# Designing a minibinder for a bacterial heavy metal sensor histidine kinase

Target: MQKLTIQWQRLLNDKNQTCPRCSETGETVNTGVLKLKNALAELGIEVELIQKAIDFSVFENNPLQSNSILINGKLLEDWIGGETGKSKCCDVCGDSECRTISFGENTFESIPENLIIKAGLLAAAELIEN

Starting binder: SLSSDLRKYIKDFLKLVAEFDDQDEFVELLRLAIRMRRGGNSSESRRRLMREALKLLKKKLRRRS

The two are predicted to dock like this:
């Protein structure tokens, strides 16, 4: 069975807190991955979700590492043809800016479920070809 | 396991479904997957199902443009 690995990485401080945009992305990741699991299992593709935490010192050095999604090692933005950006973040992140995704004419601070599904389907298509 | 021809059809189907952002196209993916599992061992019947599904999705995509 071929494997589609989805890694969602986000900042968690020592109080196990993250910003609202990461919390919203966590919800859409869980629902989107479940839908991908159900659909792609019928095609012989196992979907695995890896949730990875980074601490504040890692975040401070590269804030764009937070709220990132990799699918088989490639950024979600790169799968769908979007772009990584940044915007003012929440109190948990201090003065740092946080990741956004631009796709089409829209910019997203939290990653919507439909973009997770879109990227997953494109990654699955590449996986099946190989 | 899947033949190389069937894999190509599945690949094209997944890419086409990814062009749509709504729930109806994802349901068509699920429907196709179920049919492929239930269609017996014939690669020919699975290829026919994929061709029909691609035709319907391409028609639906044209209506959106």
């Amino acid at each position: 069975m071929q494997k589609l690995t989805i890694q969602w990485q986000r900042l968690l401080n020592d109080k196990n807190q993250t910003c609202p945009r990461c919390s919203e992305t966590g919800e859409t990741v869980n629902t989107g991955v479940l839908k991908l699991k159900n659909a792609l299992a019928e095609l012989g593709i196992e979907v695995e979700l890896i949730q990875k935490a980074i601490d504040f010192s890692v975040f401070e050095n590269n804030p764009l590492q937070s709220n990132s999604i990799l699918i088989n090692g490639k950024l979600l933005e790169d799968w769908i043809g979007g772009e990584t950006g940044k915007s003012k973040c929440c109190d948990v992140c201090g003065d740092s800016e946080c990741r956004t995704i631009s796709f089409g004419e829209n910019t997203f601070e939290s990653i919507p479920e439909n973009l997770i599904i879109k990227a997953g389907l494109l990654a699955a298509a590449e996986l099946i070809e190989n | 396991s899947l033949s190389s021809d069937l894999r190509k059809y599945i690949k094209d189907f997944l890419k086409l479904v990814a062009e749509f952002d709504d729930q109806d196209e994802f349901v068509e993916l699920l429907r196709l997957a179920i049919r492929m599992r239930r269609g017996g061992n014939s690669s020919e019947s699975r290829r026919r199902l994929m061709r029909e599904a691609l035709k319907l999705l391409k028609k639906k995509l044209r209506r959106r443009s």

Nothing here is measured: all structures and effects on binding are a model's predictions.

1. In what direction, if any, does I10→G move binding? Sharply downward, the model predicts. I10, in the binder's first helix, packs against target L43, and with glycine no reliable complex emerges. Losing a hydrophobic side chain and loosening the helix could both contribute.

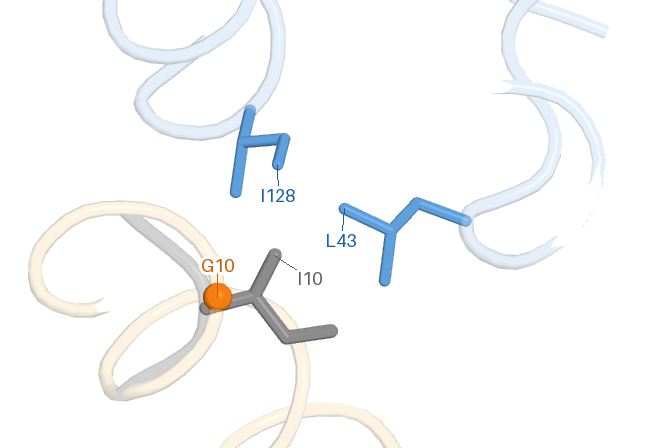
I10→G near target L43 and I128, with the old side chain gray, the new one orange and target residues blue. Throughout, dashed lines are the polar contacts of just the one model drawn; the discussion ignores those that don't recur across predictions.

2. Does L14→V, also in helix 1, damage binding? It does; predicted binding suffers badly. Leucine rests on target A124 and A125, while the valine variant finds no convincing placement. Shorter and branched next to the backbone, valine probably cannot reach these small side chains as well.

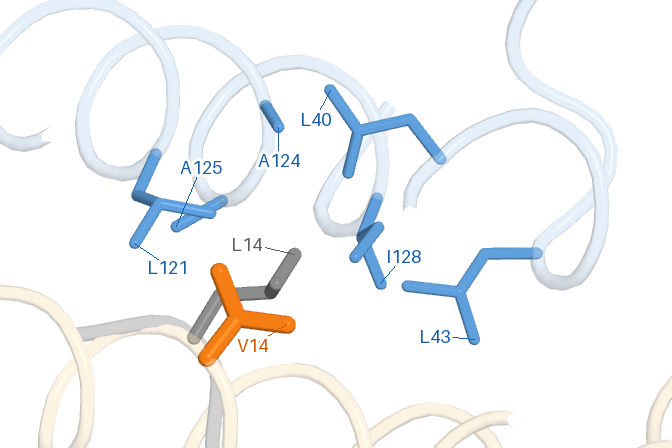
L14→V amid target L40, L121, A124 and A125.

3. Is there a binding penalty from Q23→V with F26→Q, in helix 2? None; a bonus is predicted. Binder Q23 has no lasting contact, whereas valine nestles among target K35, E113, N114 and I117. Position 26 gives up target K35, A39 and L121, keeping I117. Binder V27 now meets K35, L30 meets L121, and D21 makes a backbone hydrogen bond to N114. This wider contact may outweigh the lost ring. Both swaps carry forward.

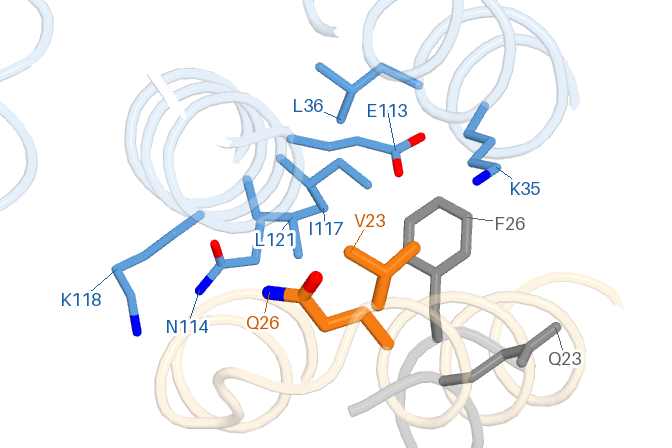
Q23→V and F26→Q beside target K35, E113, N114 and I117.

4. What do A33→Y and R38→K, further along helix 2, do to affinity? They leave it about unchanged in the prediction. Tyrosine reaches target L43, where alanine now has no steady contact, and lysine preserves arginine's salt bridge to target E42. The added contact brings no evident gain, and neither swap is kept.

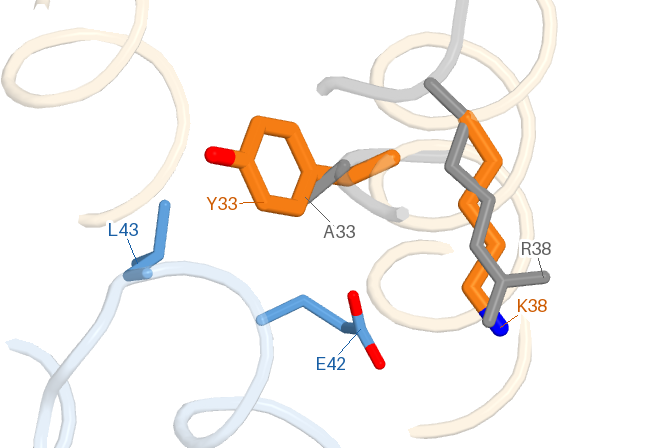
A33→Y and R38→K next to target E42 and L43.

5. Are A18→K, F20→L and R37→I worth making? Probably not; binding is predicted to fall steeply, with no dependable binding mode. Binder A18, in helix 1, lies against target K118, L121 and L122, where lysine could crowd the interface and repel K118. Loop residue F20 only grazes K118, while R37, in helix 2, touches target L43 and hydrogen-bonds to E42's backbone. No single swap can be blamed.

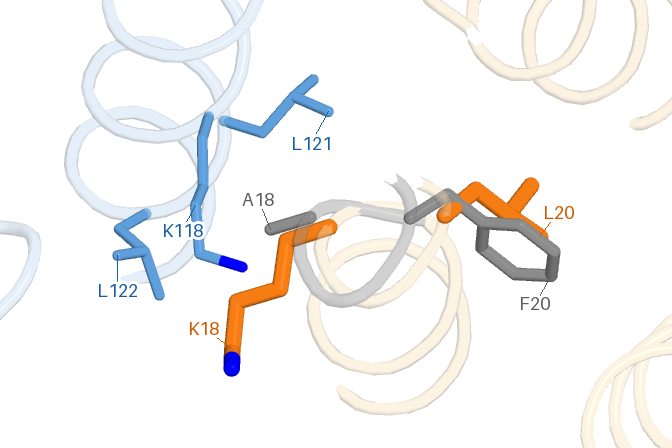
A18→K and F20→L by target K118, L121 and L122.

6. True or false: would D21→A, Q26→V and I34→K improve on the best design so far? False; they are predicted to weaken binding. Alanine in the binder's loop loses the hydrogen bond to target N114 and the salt bridge to K118, and V26 only brushes target A39 and I117. Binder V23, V27 and L30 each lose a contact too. A new salt bridge from K34, in helix 2, to target E42 apparently cannot compensate.

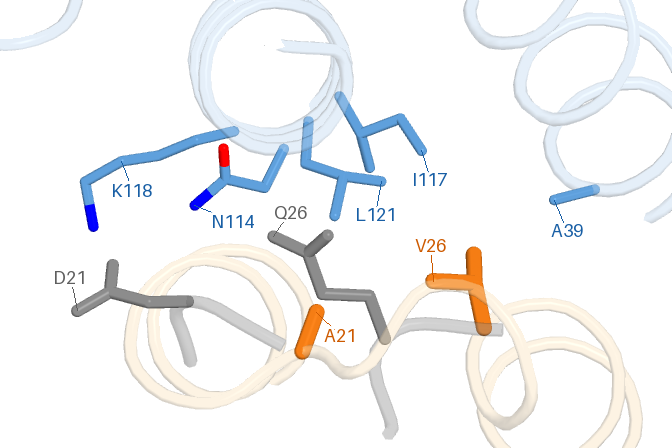
D21→A and Q26→V near target N114, I117 and K118.

7. Which way, if any, does V23→R move binding? Downward, by the model's estimate. Arginine forms a salt bridge with target E113, but loses valine's packing on K35 and I117 and brings its positive charge close to K35. Compact nonpolar packing seems more valuable here than an ion pair.

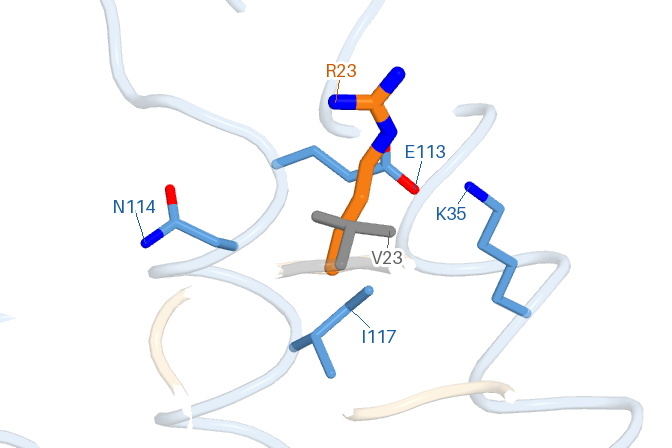
V23→R among target K35, E113, N114 and I117.

8. Do S4→R and R37→M harm binding? They don't; computed binding improves, and both are kept. Position 4, early in helix 1, has no steady target contact before or after. Methionine retains arginine's packing on target L43 but drops its hydrogen bond to E42's backbone. A nonpolar chain may suit that leucine, though the contacts don't establish the source of the gain.

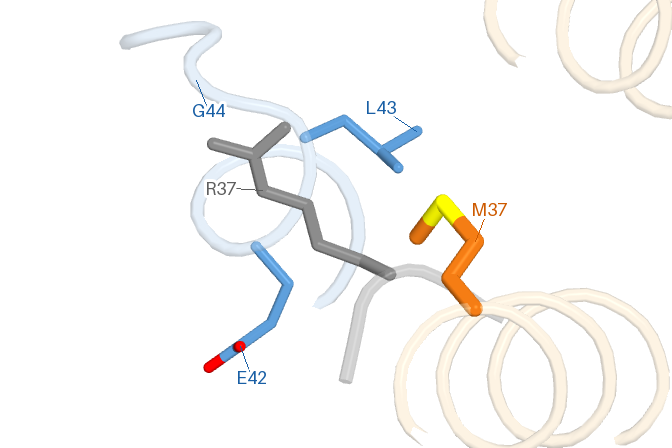
R37→M alongside target E42, L43 and G44.

9. Do D21→N and I34→V carry a penalty? No; the model predicts a gain, and both join the best design so far. Asparagine keeps the backbone bond to target N114 and replaces the salt bridge to K118 with a hydrogen bond. Valine stays on target E42 but leaves A39, while binder I10 and L14 lose touch with L43. These contacts don't explain the improvement.

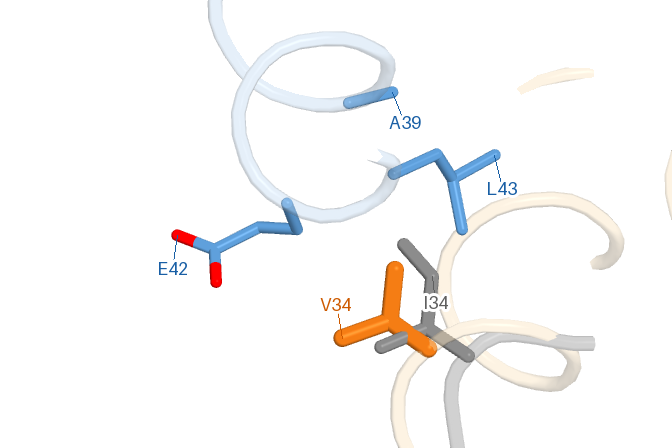
I34→V close to target A39, E42 and L43.

10. What does E19→R, in helix 1, do to affinity? It leaves predicted affinity about where it is. Both side chains only skim target K118, which may be why reversing the charge matters so little. The design keeps E19 after this step.

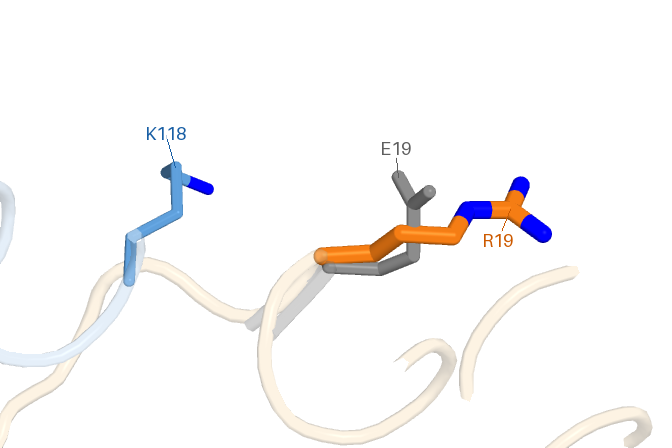
E19→R beside target K118.

11. Is R7→Y with V23→R worth it? Probably not; a large loss is predicted, and the binder has no convincing position on the target. The swaps replace R7, which packs on target I128 from helix 1, and the valine that sits against target K35 and I117. V23→R is already unfavorable alone in step 7, but tyrosine's share is unknown.

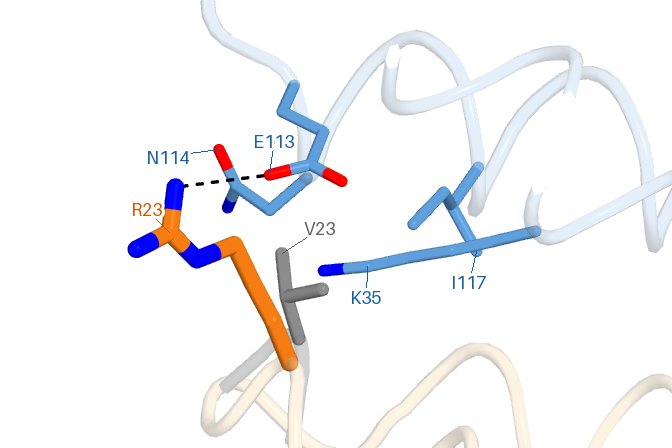
V23→R with target K35, E113, N114 and I117.

12. True or false: would L14→R, K15→R and N21→L favor binding? False; predicted binding drops sharply, and no reliable complex forms in the model. Arginine at 14 would force a charge against nonpolar target A124 and A125, and leucine at 21 cannot supply asparagine's side-chain hydrogen bond to K118. K15→R, beside target A125 in the complex, is chemically milder, though this step cannot separate the three.

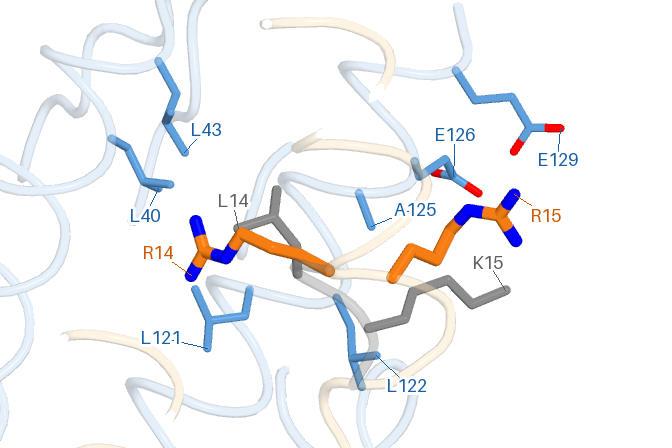
L14→R and K15→R overlaid on the earlier design's pose, near target L40, L121 and A125.

13. In what direction, if any, does V34→N move binding? Upward, according to the model, and it is kept. Asparagine packs on target E42 as valine does, while binder I10 regains target L43 and binder R38 adds packing on E42. A polar side chain may be more comfortable beside this charged loop residue.

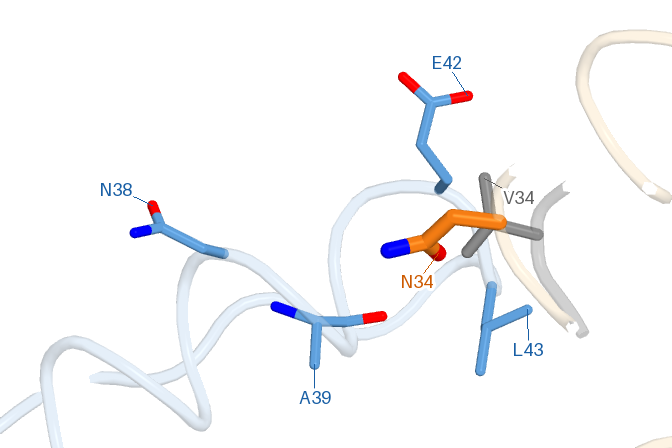
V34→N facing target N38, A39, E42 and L43.

14. Do K11→L and V23→F damage binding? They do, severely in the prediction, leaving no trustworthy docked arrangement. Binder K11, in helix 1, lies along target A125, I128 and E129; leucine has less reach and no charge to complement E129. Phenylalanine may be too bulky for valine's niche. Either swap, or both, could be responsible.

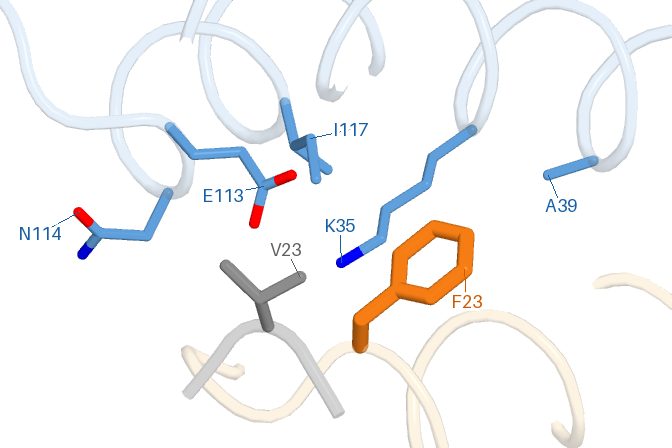
V23→F surrounded by target K35, E113, N114 and I117.

15. Any penalty from K15→R, E19→R and R51→E? None; predicted binding improves, and all three carry forward. R15 rests on target A125 as lysine does, R19 still only skims K118, and position 51, in helix 3, has no steady target contact either way. Binder A18 loses target L121. The contacts leave the gain unexplained, but it suggests that K15→R is not the main problem in step 12.

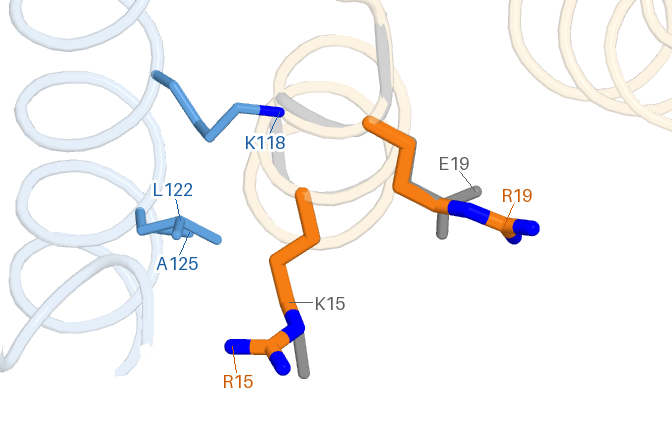
K15→R and E19→R near target K118, L122 and A125.

16. What do L14→I and A18→S do to affinity? They lower it greatly, the model predicts, and are dropped. Isoleucine keeps target A125 but trades L40 and A124 for L43 and L121. Serine keeps the backbone bond to K118, with its packing shifting from K118 to L121. Binder N21 loses its bond to target N114, and Q26 leaves I117. As in step 2, branching near the backbone may fit poorly at 14, although serine could also contribute.

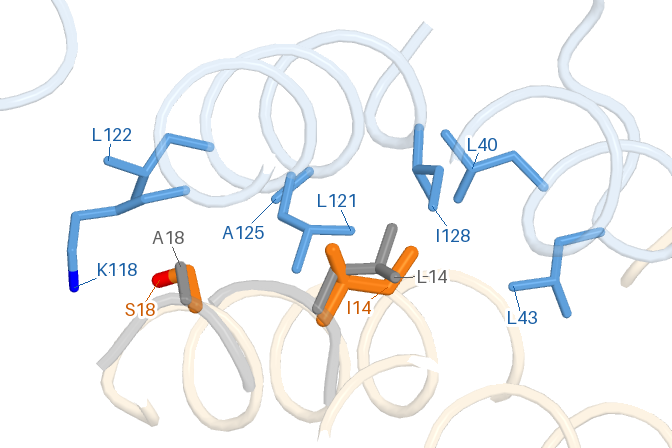
L14→I and A18→S against target L40, K118, L121 and A125.

The best design overall comes from step 15 and is predicted to bind far better than the start. It carries S4→R, K15→R, E19→R, D21→N, Q23→V, F26→Q, I34→N, R37→M and R51→E.

Final binder: SLSRDLRKYIKDFLRLVARFNDVDEQVELLRLANRMMRGGNSSESRRRLMEEALKLLKKKLRRRS

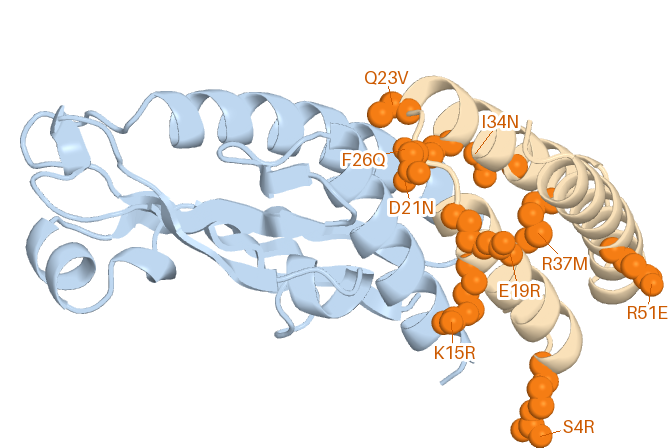
The final complex, with the target pale blue, the binder pale orange and side chains that differ from the start as orange spheres.

For this target, the predictions favor a nonpolar face on binder helix 1: I10 against target L43, leucine at 14 against L40, A124 and A125, V17 against L121, and a small A18 beside K118 and L122. The long chains of binder R7, K11 and R15 flank it along target A125, I128 and E129. In the loop, the favored designs have a polar residue at 21 that bonds to target N114 and K118.

On helix 2, the predictions favor compact valine at 23, with Q26, V27 and L30 helping to cover target K35, A39, I117 and L121. Further along, polar N34 and positive R38 meet target E42, while M37 packs on L43. The clearest swaps to avoid are glycine at 10, valine at 14 and arginine at 23. Isoleucine or arginine at 14, lysine or serine at 18, nonpolar residues at 21 and phenylalanine at 23 are also suspect, though they appear only alongside other swaps.